# Reshaping a minibinder against an HPt domain

The target is an HPt domain-containing protein from Magnetospirillum: MGDDILDRAYLTEMRQWVGDGVFATLMAQAHDNLPPVMAEMLNAWQHGDGAAFLDLAHRMKGAASSVGCRALSLAAHSFMRDPRPAETVSGAEIEALGELTRASLKALRELADQPQEMPVPARPQ

The starting design is a 63-residue minibinder: MSEREERLRKVARILADFFSAFNFSDDDIKKLLEAIKEYMKLSDEEVAELKNALMRELRERRR

Predicted complex (target, then binder):
């Protein structure tokens, strides 16, 4: 079944359009940028800063979506749909988001290391 | 619109999503555009078209 946490159709299409080298460069942005956002979300939660937490959830959703981390984007979105003060988000929810961030990055790395599945025409139609 | 123009617009949308979501240095942007030029075998005119489409996508995201 592959990895549920990625939008694999989106990522496959992106890789075809930009090539393996550019694709790897773009995926590396997730490794550089998602952990700091997760750390800022944890910090906002620890300090009860609900406004910062919601702003960061929006930022996480956008960043995760652009790199095809479907599950992470949906999880970040859930905090935006029903705005929660940081003090009402549980420690378990924050831990789960952190684990999902790490799992998402692992899945992206594994995908970027794989060869493309089937040869496609040199010029897609 | 031609199939090739559609491909350039799709690549511009991908780049705009990343440039809106992440911080890229000017050097990183230059390297990405050169790599795309080599991969897609773009002429100088097509690189200009890609840059114009990219700028248009970025302006739309600011609205």
């Amino acid at each position: 079944m592959g990895d549920d946490i990625l939008d694999r159709a989106y990522l496959t299409e992106m890789r075809q359009w930009v090539g393996d080298g550019v694709f790897a460069t773009l995926m590396a942005q997730a490794h550089d940028n998602l952990p700091p956002v997760m750390a800022e979300m944890l910090n906002a939660w620890q300090h009860g800063d609900g406004a910062a937490f919601l702003d960061l959830a929006h930022r996480m959703k956008g960043a995760a979506s652009s790199v095809g981390c479907r599950a992470l984007s949906l999880a970040a979105h859930s905090f935006m749909r029903d705005p929660r003060p940081a003090e009402t988000v549980s420690g378990a929810e924050i831990e789960a988001l952190g684990e999902l961030t790490r799992a998402s990055l692992k899945a992206l790395r594994e995908l970027a290391d794989q060869p493309q599945e089937m040869p496609v025409p040199a010029r897609p139609q | 619109m031609s199939e090739r123009e559609e491909r350039l617009r799709k690549v511009a949308r991908i780049l705009a999503d990343f440039f809106s979501a992440f911080n890229f240095s000017d050097d990183d942007i230059k390297k990405l555009l050169e790599a795309i030029k080599e991969y897609m075998k773009l002429s100088d005119e097509e690189v200009a078209e890609l840059k114009n489409a990219l700028m248009r996508e970025l302006r739309e995201r600011r609205r």

The site is a largely helical surface. The binder's first helix runs past the target's Trp17 and Met14 toward Ala63, Ser66 and Val67, while its loop and second helix cover the target's Val22, Thr25, Leu26 and Gln29. Nothing here is measured in a lab: every structure and outcome is a computational prediction. Each variant is compared with the working design, the best one so far.

## The edges of the interface

The first variant changes phenylalanine 24 to tryptophan and tyrosine 39 to lysine, and the predicted result is weaker binding. Trp24 keeps the old contacts with the target's Leu26 and Gln29. Lys39 touches only the target's Gly19, giving up the tyrosine's packing on Trp17 and Val18 and its hydrogen bond to the Gln16 backbone. That loss is a plausible cause, though either substitution could contribute.

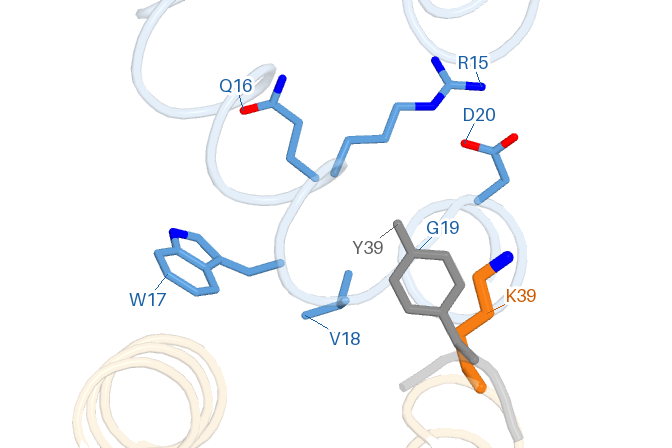
Tyrosine 39 to lysine near the target's Gln16 to Gly19, with the old side chain gray, the new one orange and target residues blue. These views use one predicted model apiece and draw its polar contacts as dashes; the text follows the consensus of the predictions, so the two can differ.

With glutamate 3 changed to proline, the binder is predicted to roughly match the working design. Glu3 only grazes the target's Gln125, and Pro3 makes no lasting contact, so there seems little to gain or lose. The glutamate stays.

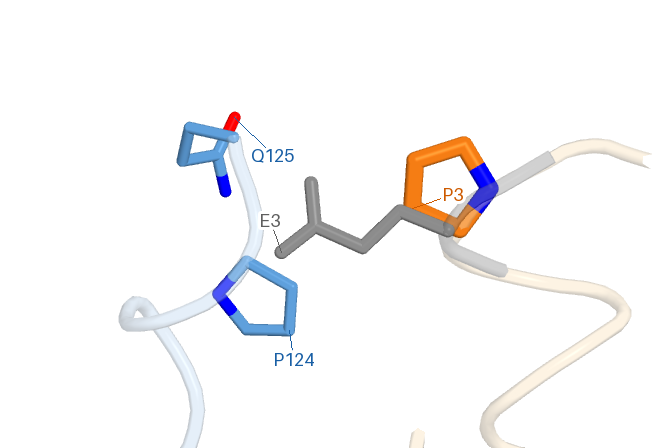
Glutamate 3 to proline, beside the target's Pro124 and Gln125.

## Along the two contact helices

Changing aspartate 17 to histidine and phenylalanine 22 to serine loosens the modelled grip. His17 settles against the target's Ser66, which the aspartate only brushes. Ser22, however, trades a ring spanning the target's Gln29, Asn33, Ala63 and Val67 for a hydrogen bond to Asn33, probably poor compensation for so much buried surface.

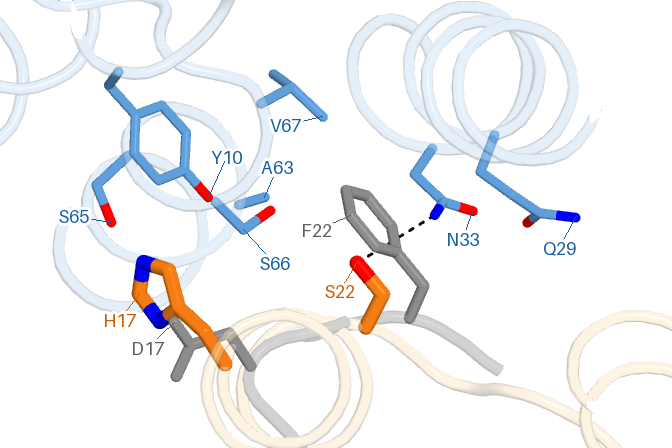
Phenylalanine 22 to serine and aspartate 17 to histidine, with the target's Asn33, Ala63, Ser66 and Val67.

Next comes alanine 35 to leucine, which gives a tighter predicted binder. Alanine hardly reaches the target's Val22, whereas leucine packs against it, and the binder's Ile36 gains contact with the target's Val18. The longer nonpolar side chain appears to fill unused space over a hydrophobic patch. Leu35 joins the working design.

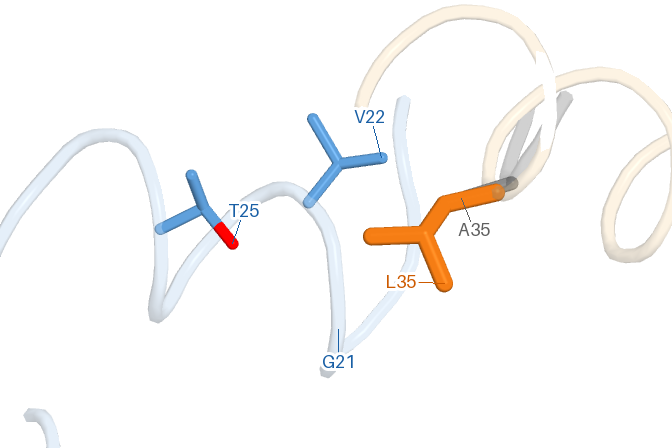
Alanine 35 to leucine, facing the target's Gly21, Val22 and Thr25.

The combination of valine 11 to methionine, alanine 21 to asparagine and asparagine 23 to leucine is predicted to bind far worse. Met11 adds the target's Val18 to its Trp17 contact, Asn21 hydrogen-bonds to the target's Gly62 backbone, and Leu23 stays as peripheral as the asparagine. Elsewhere, the binder's Phe22 loses the target's Gln29, and Ile36 loses Val18. These modest changes do not readily explain so large a drop.

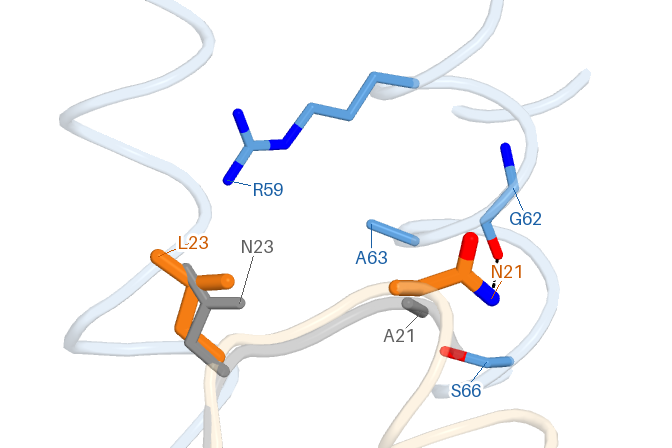
Alanine 21 to asparagine and asparagine 23 to leucine, with the target's Gly62 and Ala63.

Changing phenylalanine 18 to isoleucine weakens predicted binding. The ring reaches the target's Met14, Leu26, Met27, Ser66 and Val67, while isoleucine misses Met27 and Val67. In this arrangement of the helices, the smaller side chain probably leaves the pocket underfilled.

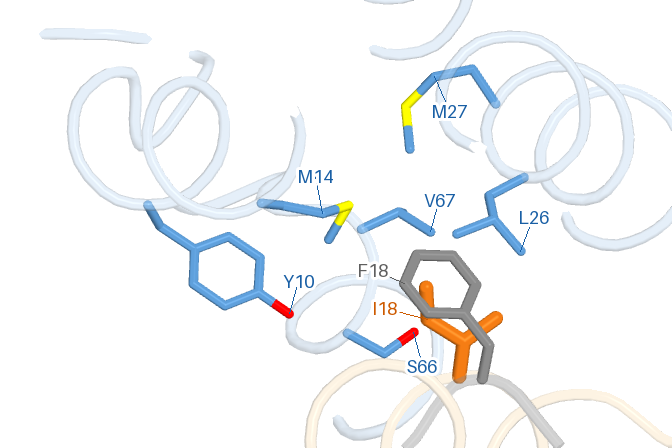
Phenylalanine 18 to isoleucine, among the target's Met14, Leu26, Met27, Ser66 and Val67.

With alanine 21 to leucine, phenylalanine 24 to leucine and leucine 32 to phenylalanine, the binder falls far behind the working design in prediction. Leu21 adds contact with the target's Gly62 and Phe32 with its Gln29, while Leu24 loses the target's Leu26. Added bulk may crowd the interface, but the contacts do not single out a cause.

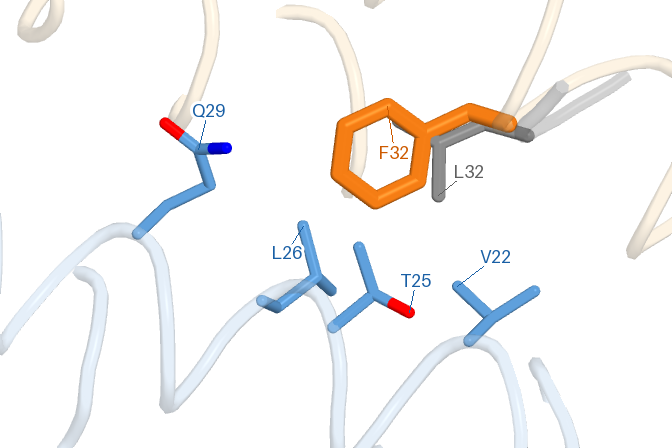
Leucine 32 to phenylalanine, over the target's Val22, Thr25, Leu26 and Gln29.

Pairing phenylalanine 18 to leucine with isoleucine 36 to valine lowers the expected affinity. Leu18 retains only the target's Leu26 and Ser66, and Val36 loses the target's Val18 and scarcely reaches Val22. Both helices give up nonpolar contact with nothing to replace it, which likely accounts for the loss.

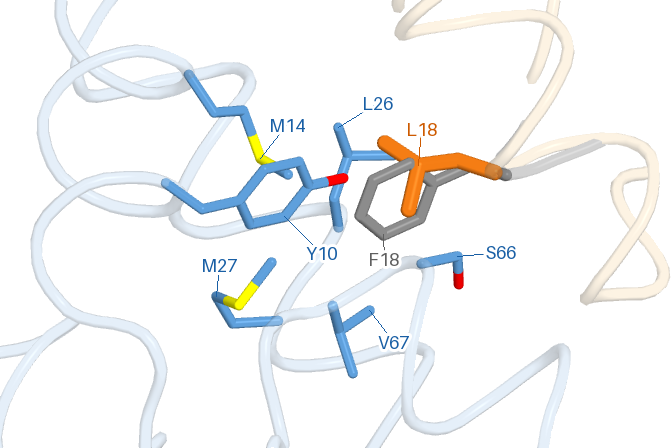
Phenylalanine 18 to leucine, with the target's Met14, Leu26, Met27, Ser66 and Val67.

The next variant combines aspartate 17 to arginine with leucine 32 to isoleucine, and its predicted binding is tighter. In the working design, Asp17 makes a backbone hydrogen bond with the target's Ser66. Arg17 hydrogen-bonds to the target's Tyr10 and Ser65 and lies against Tyr10 and Ser66, its length and polar tip suiting this hydroxyl-rich patch. Ile32 keeps the target's Val22 and Thr25 but drops Leu26. Arginine looks the likelier contributor, though neither is tested alone. Both are carried forward.

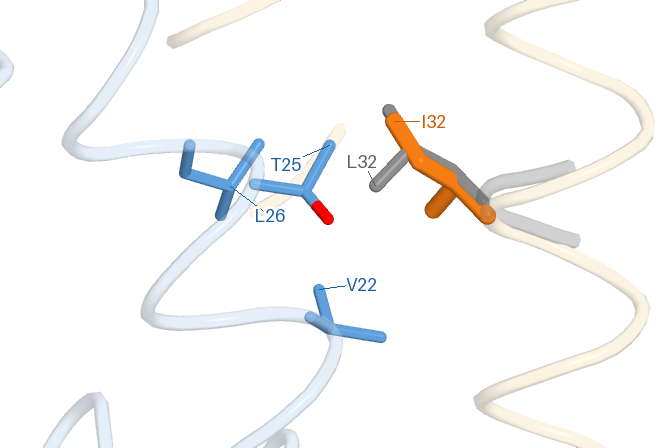
Leucine 32 to isoleucine, beside the target's Val22, Thr25 and Leu26.

## Around the target's Trp17 and Val22

Relative to this working design, arginine 7 to methionine with leucine 35 to glutamine is expected to bind far worse. Met7 rests on the target's Trp17 as arginine does, but without a positive charge beside the ring. Gln35 keeps the target's Val22, loses Gly21 and hydrogen-bonds to Thr25, while the binder's Ile32 and Ile36 lose the target's Val22 and Val18 respectively. A polar amide may unsettle this nonpolar cluster.

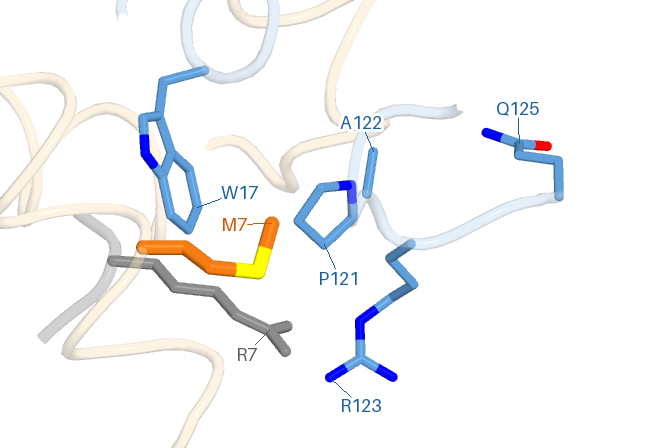
Arginine 7 to methionine, near the target's Trp17 and its Pro121 to Gln125 tail.

Changing lysine 10 to glutamine and valine 11 to leucine brings a large predicted loss. Both new residues pack on the target's Trp17, which Val11 by now only skims, but neutral glutamine cannot keep the salt bridge to the target's Glu13. The binder's Ile14 and Ile36 also lose the target's Val18. The missing charge pair and looser packing could both matter.

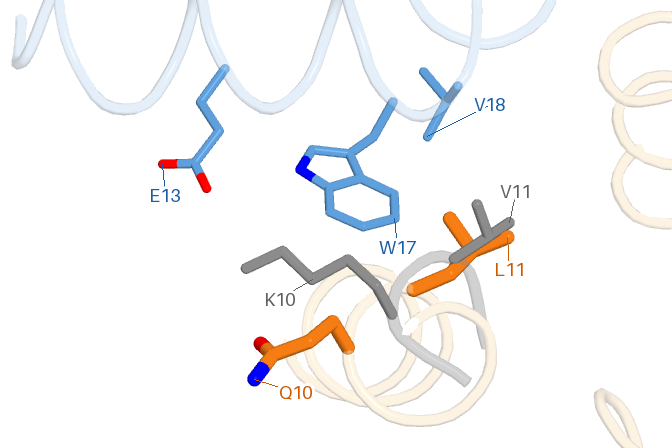
Lysine 10 to glutamine and valine 11 to leucine, with the target's Glu13, Trp17 and Val18.

With isoleucine 14 to lysine and arginine 17 to tyrosine, the binder appears to underperform the working design. Lys14 gains a salt bridge to the target's Glu13 and keeps Trp17, but leaves Val18. Tyr17 covers the target's Tyr10, Ser65 and Ser66 without the arginine's hydrogen bonds. The new charge pair seems insufficient to offset those losses.

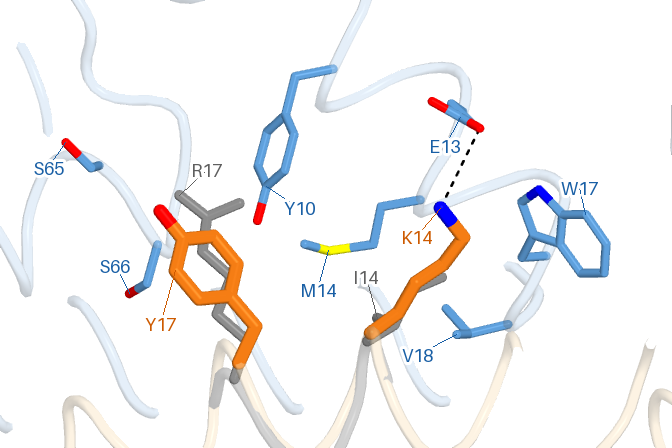
Arginine 17 to tyrosine and isoleucine 14 to lysine, with the target's Tyr10, Glu13, Val18 and Ser65.

## The aromatic cluster and the second helix

Together, phenylalanine 22 to valine, leucine 35 to phenylalanine and tyrosine 39 to threonine make the modelled hold much weaker. Val22 of the binder loses the target's Gln29 and Val67, and Phe35 extends to its Thr25. Thr39 exchanges the tyrosine's contacts around the target's Gln16 to Gly19 for one with Val22. The binder shifts, and its Phe18 loses the target's Met14 and Met27, suggesting that the disruption spreads beyond the substituted positions.

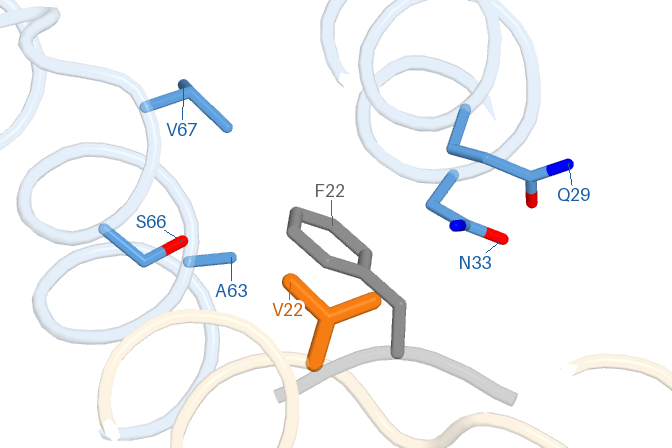
Phenylalanine 22 to valine, facing the target's Gln29, Asn33, Ala63 and Val67.

Next are phenylalanine 24 to histidine, isoleucine 32 to leucine and leucine 35 to phenylalanine, yielding a far looser predicted binder. Phe35 keeps the leucine's contacts with the target's Gly21 and Val22, but the binder moves, and neither His24 nor Leu32 stays in touch with the target. Since Leu32 packs well in the starting design, its detachment probably reflects the combination.

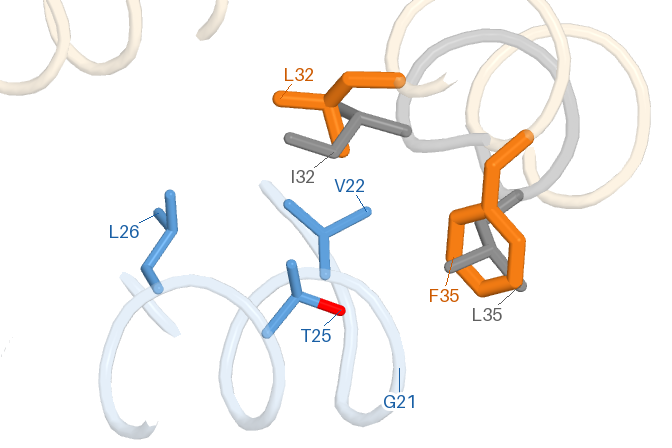
Leucine 35 to phenylalanine and isoleucine 32 to leucine, near the target's Gly21, Val22, Thr25 and Leu26.

A variant with lysine 10 to aspartate, phenylalanine 22 to valine and phenylalanine 24 to methionine is predicted to bind far worse. Asp10 replaces the salt bridge with a negative charge that may repel the target's Glu13. The valine keeps only the target's Asn33 from the ring's broad footprint, while Met24 preserves contact with its Leu26 and Gln29. The first two substitutions are the likelier causes.

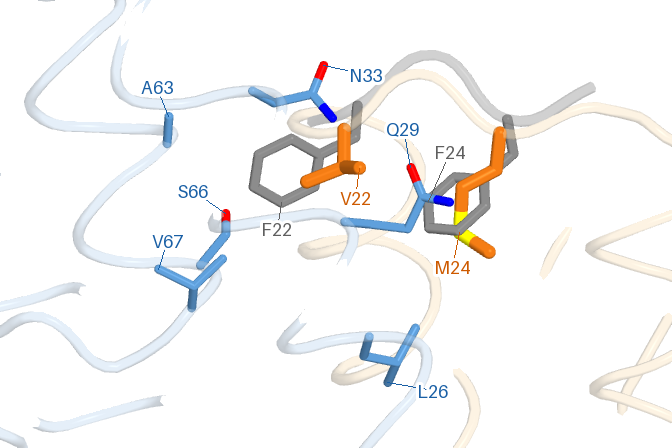
Phenylalanine 22 to valine and phenylalanine 24 to methionine, with the target's Leu26, Gln29, Asn33 and Val67.

Combining phenylalanine 18 to valine, tyrosine 39 to leucine and leucine 58 to isoleucine improves predicted binding. The binder's Val18 touches only the target's Ser66 and Val67. Leu39 gives up the hydrogen bond to the target's Gln16 and moves from its Val18 and Gly19 to Gly21 and Val22. Position 58 has no stable target contact either way.

The binder also settles into a new position, where its Val11 packs on the target's Val18, Leu15 on Leu26 and Phe22 on Ala30, although Phe22, Phe24 and Ile32 each lose an old contact. This repacking may explain why a smaller residue at 18 is accommodated here, unlike the earlier isoleucine and leucine. No single substitution can take the credit, and all three are kept.

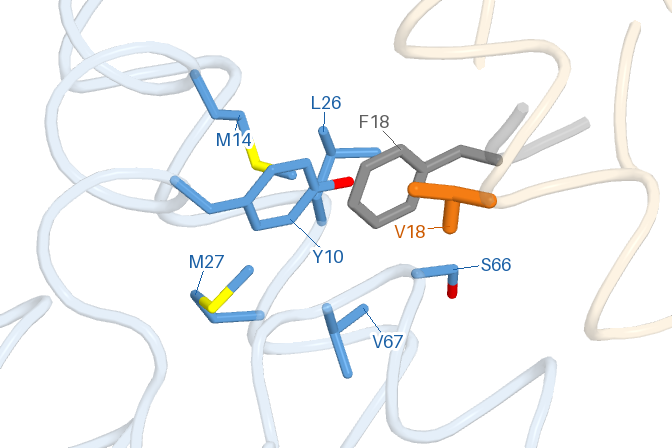
Phenylalanine 18 to valine, among the target's Met14, Leu26, Met27, Ser66 and Val67.

## What the target asks of a binder

This last variant is the best overall, predicted to bind far better than the start and with a confidently modelled interface: MSEREERLRKVARILARVFSAFNFSDDDIKKILELIKELMKLSDEEVAELKNALMREIRERRR

It differs from the start at Arg17, Val18, Ile32, Leu35, Leu39 and Ile58.

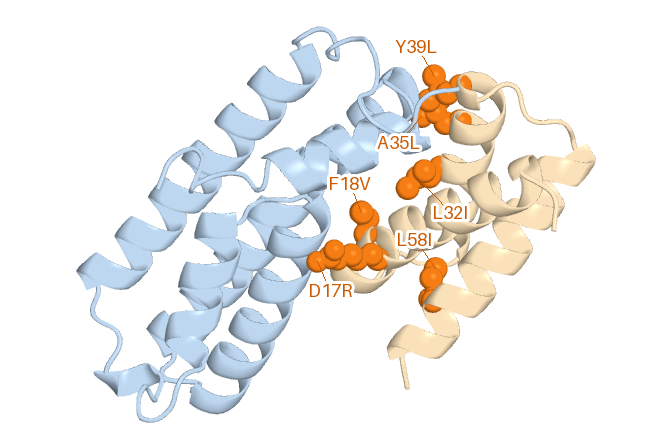
The final complex, with the target pale blue, the binder pale orange and side chains that differ from the start as orange spheres.

The predictions favor a nonpolar center with polar contacts at its rim. On the binder's first helix, that means Arg7 and Ile14 against the target's Trp17, a positive Lys10 facing its Glu13, and a long hydrogen-bond donor, Arg17, reaching its Tyr10 and Ser65. Position 22 appears to need a large hydrophobic ring over the target's Ala63 and Val67, and Phe24 remains beside the target's Gln29.

On the second helix, the predictions favor aliphatic side chains at 32, 35, 36 and 39, covering the target's surface from Gly21 to Gln29. Leu35 is the only gain isolated by a single substitution. Position 18 depends on context, with phenylalanine suiting the original arrangement and valine the shifted one.

The predictions caution against shrinking Phe22, removing the charge at 10, enlarging Ala21, placing a polar or aromatic residue at 35, or putting a polar one at 39. All of these warnings come from combined substitutions, so each is tentative.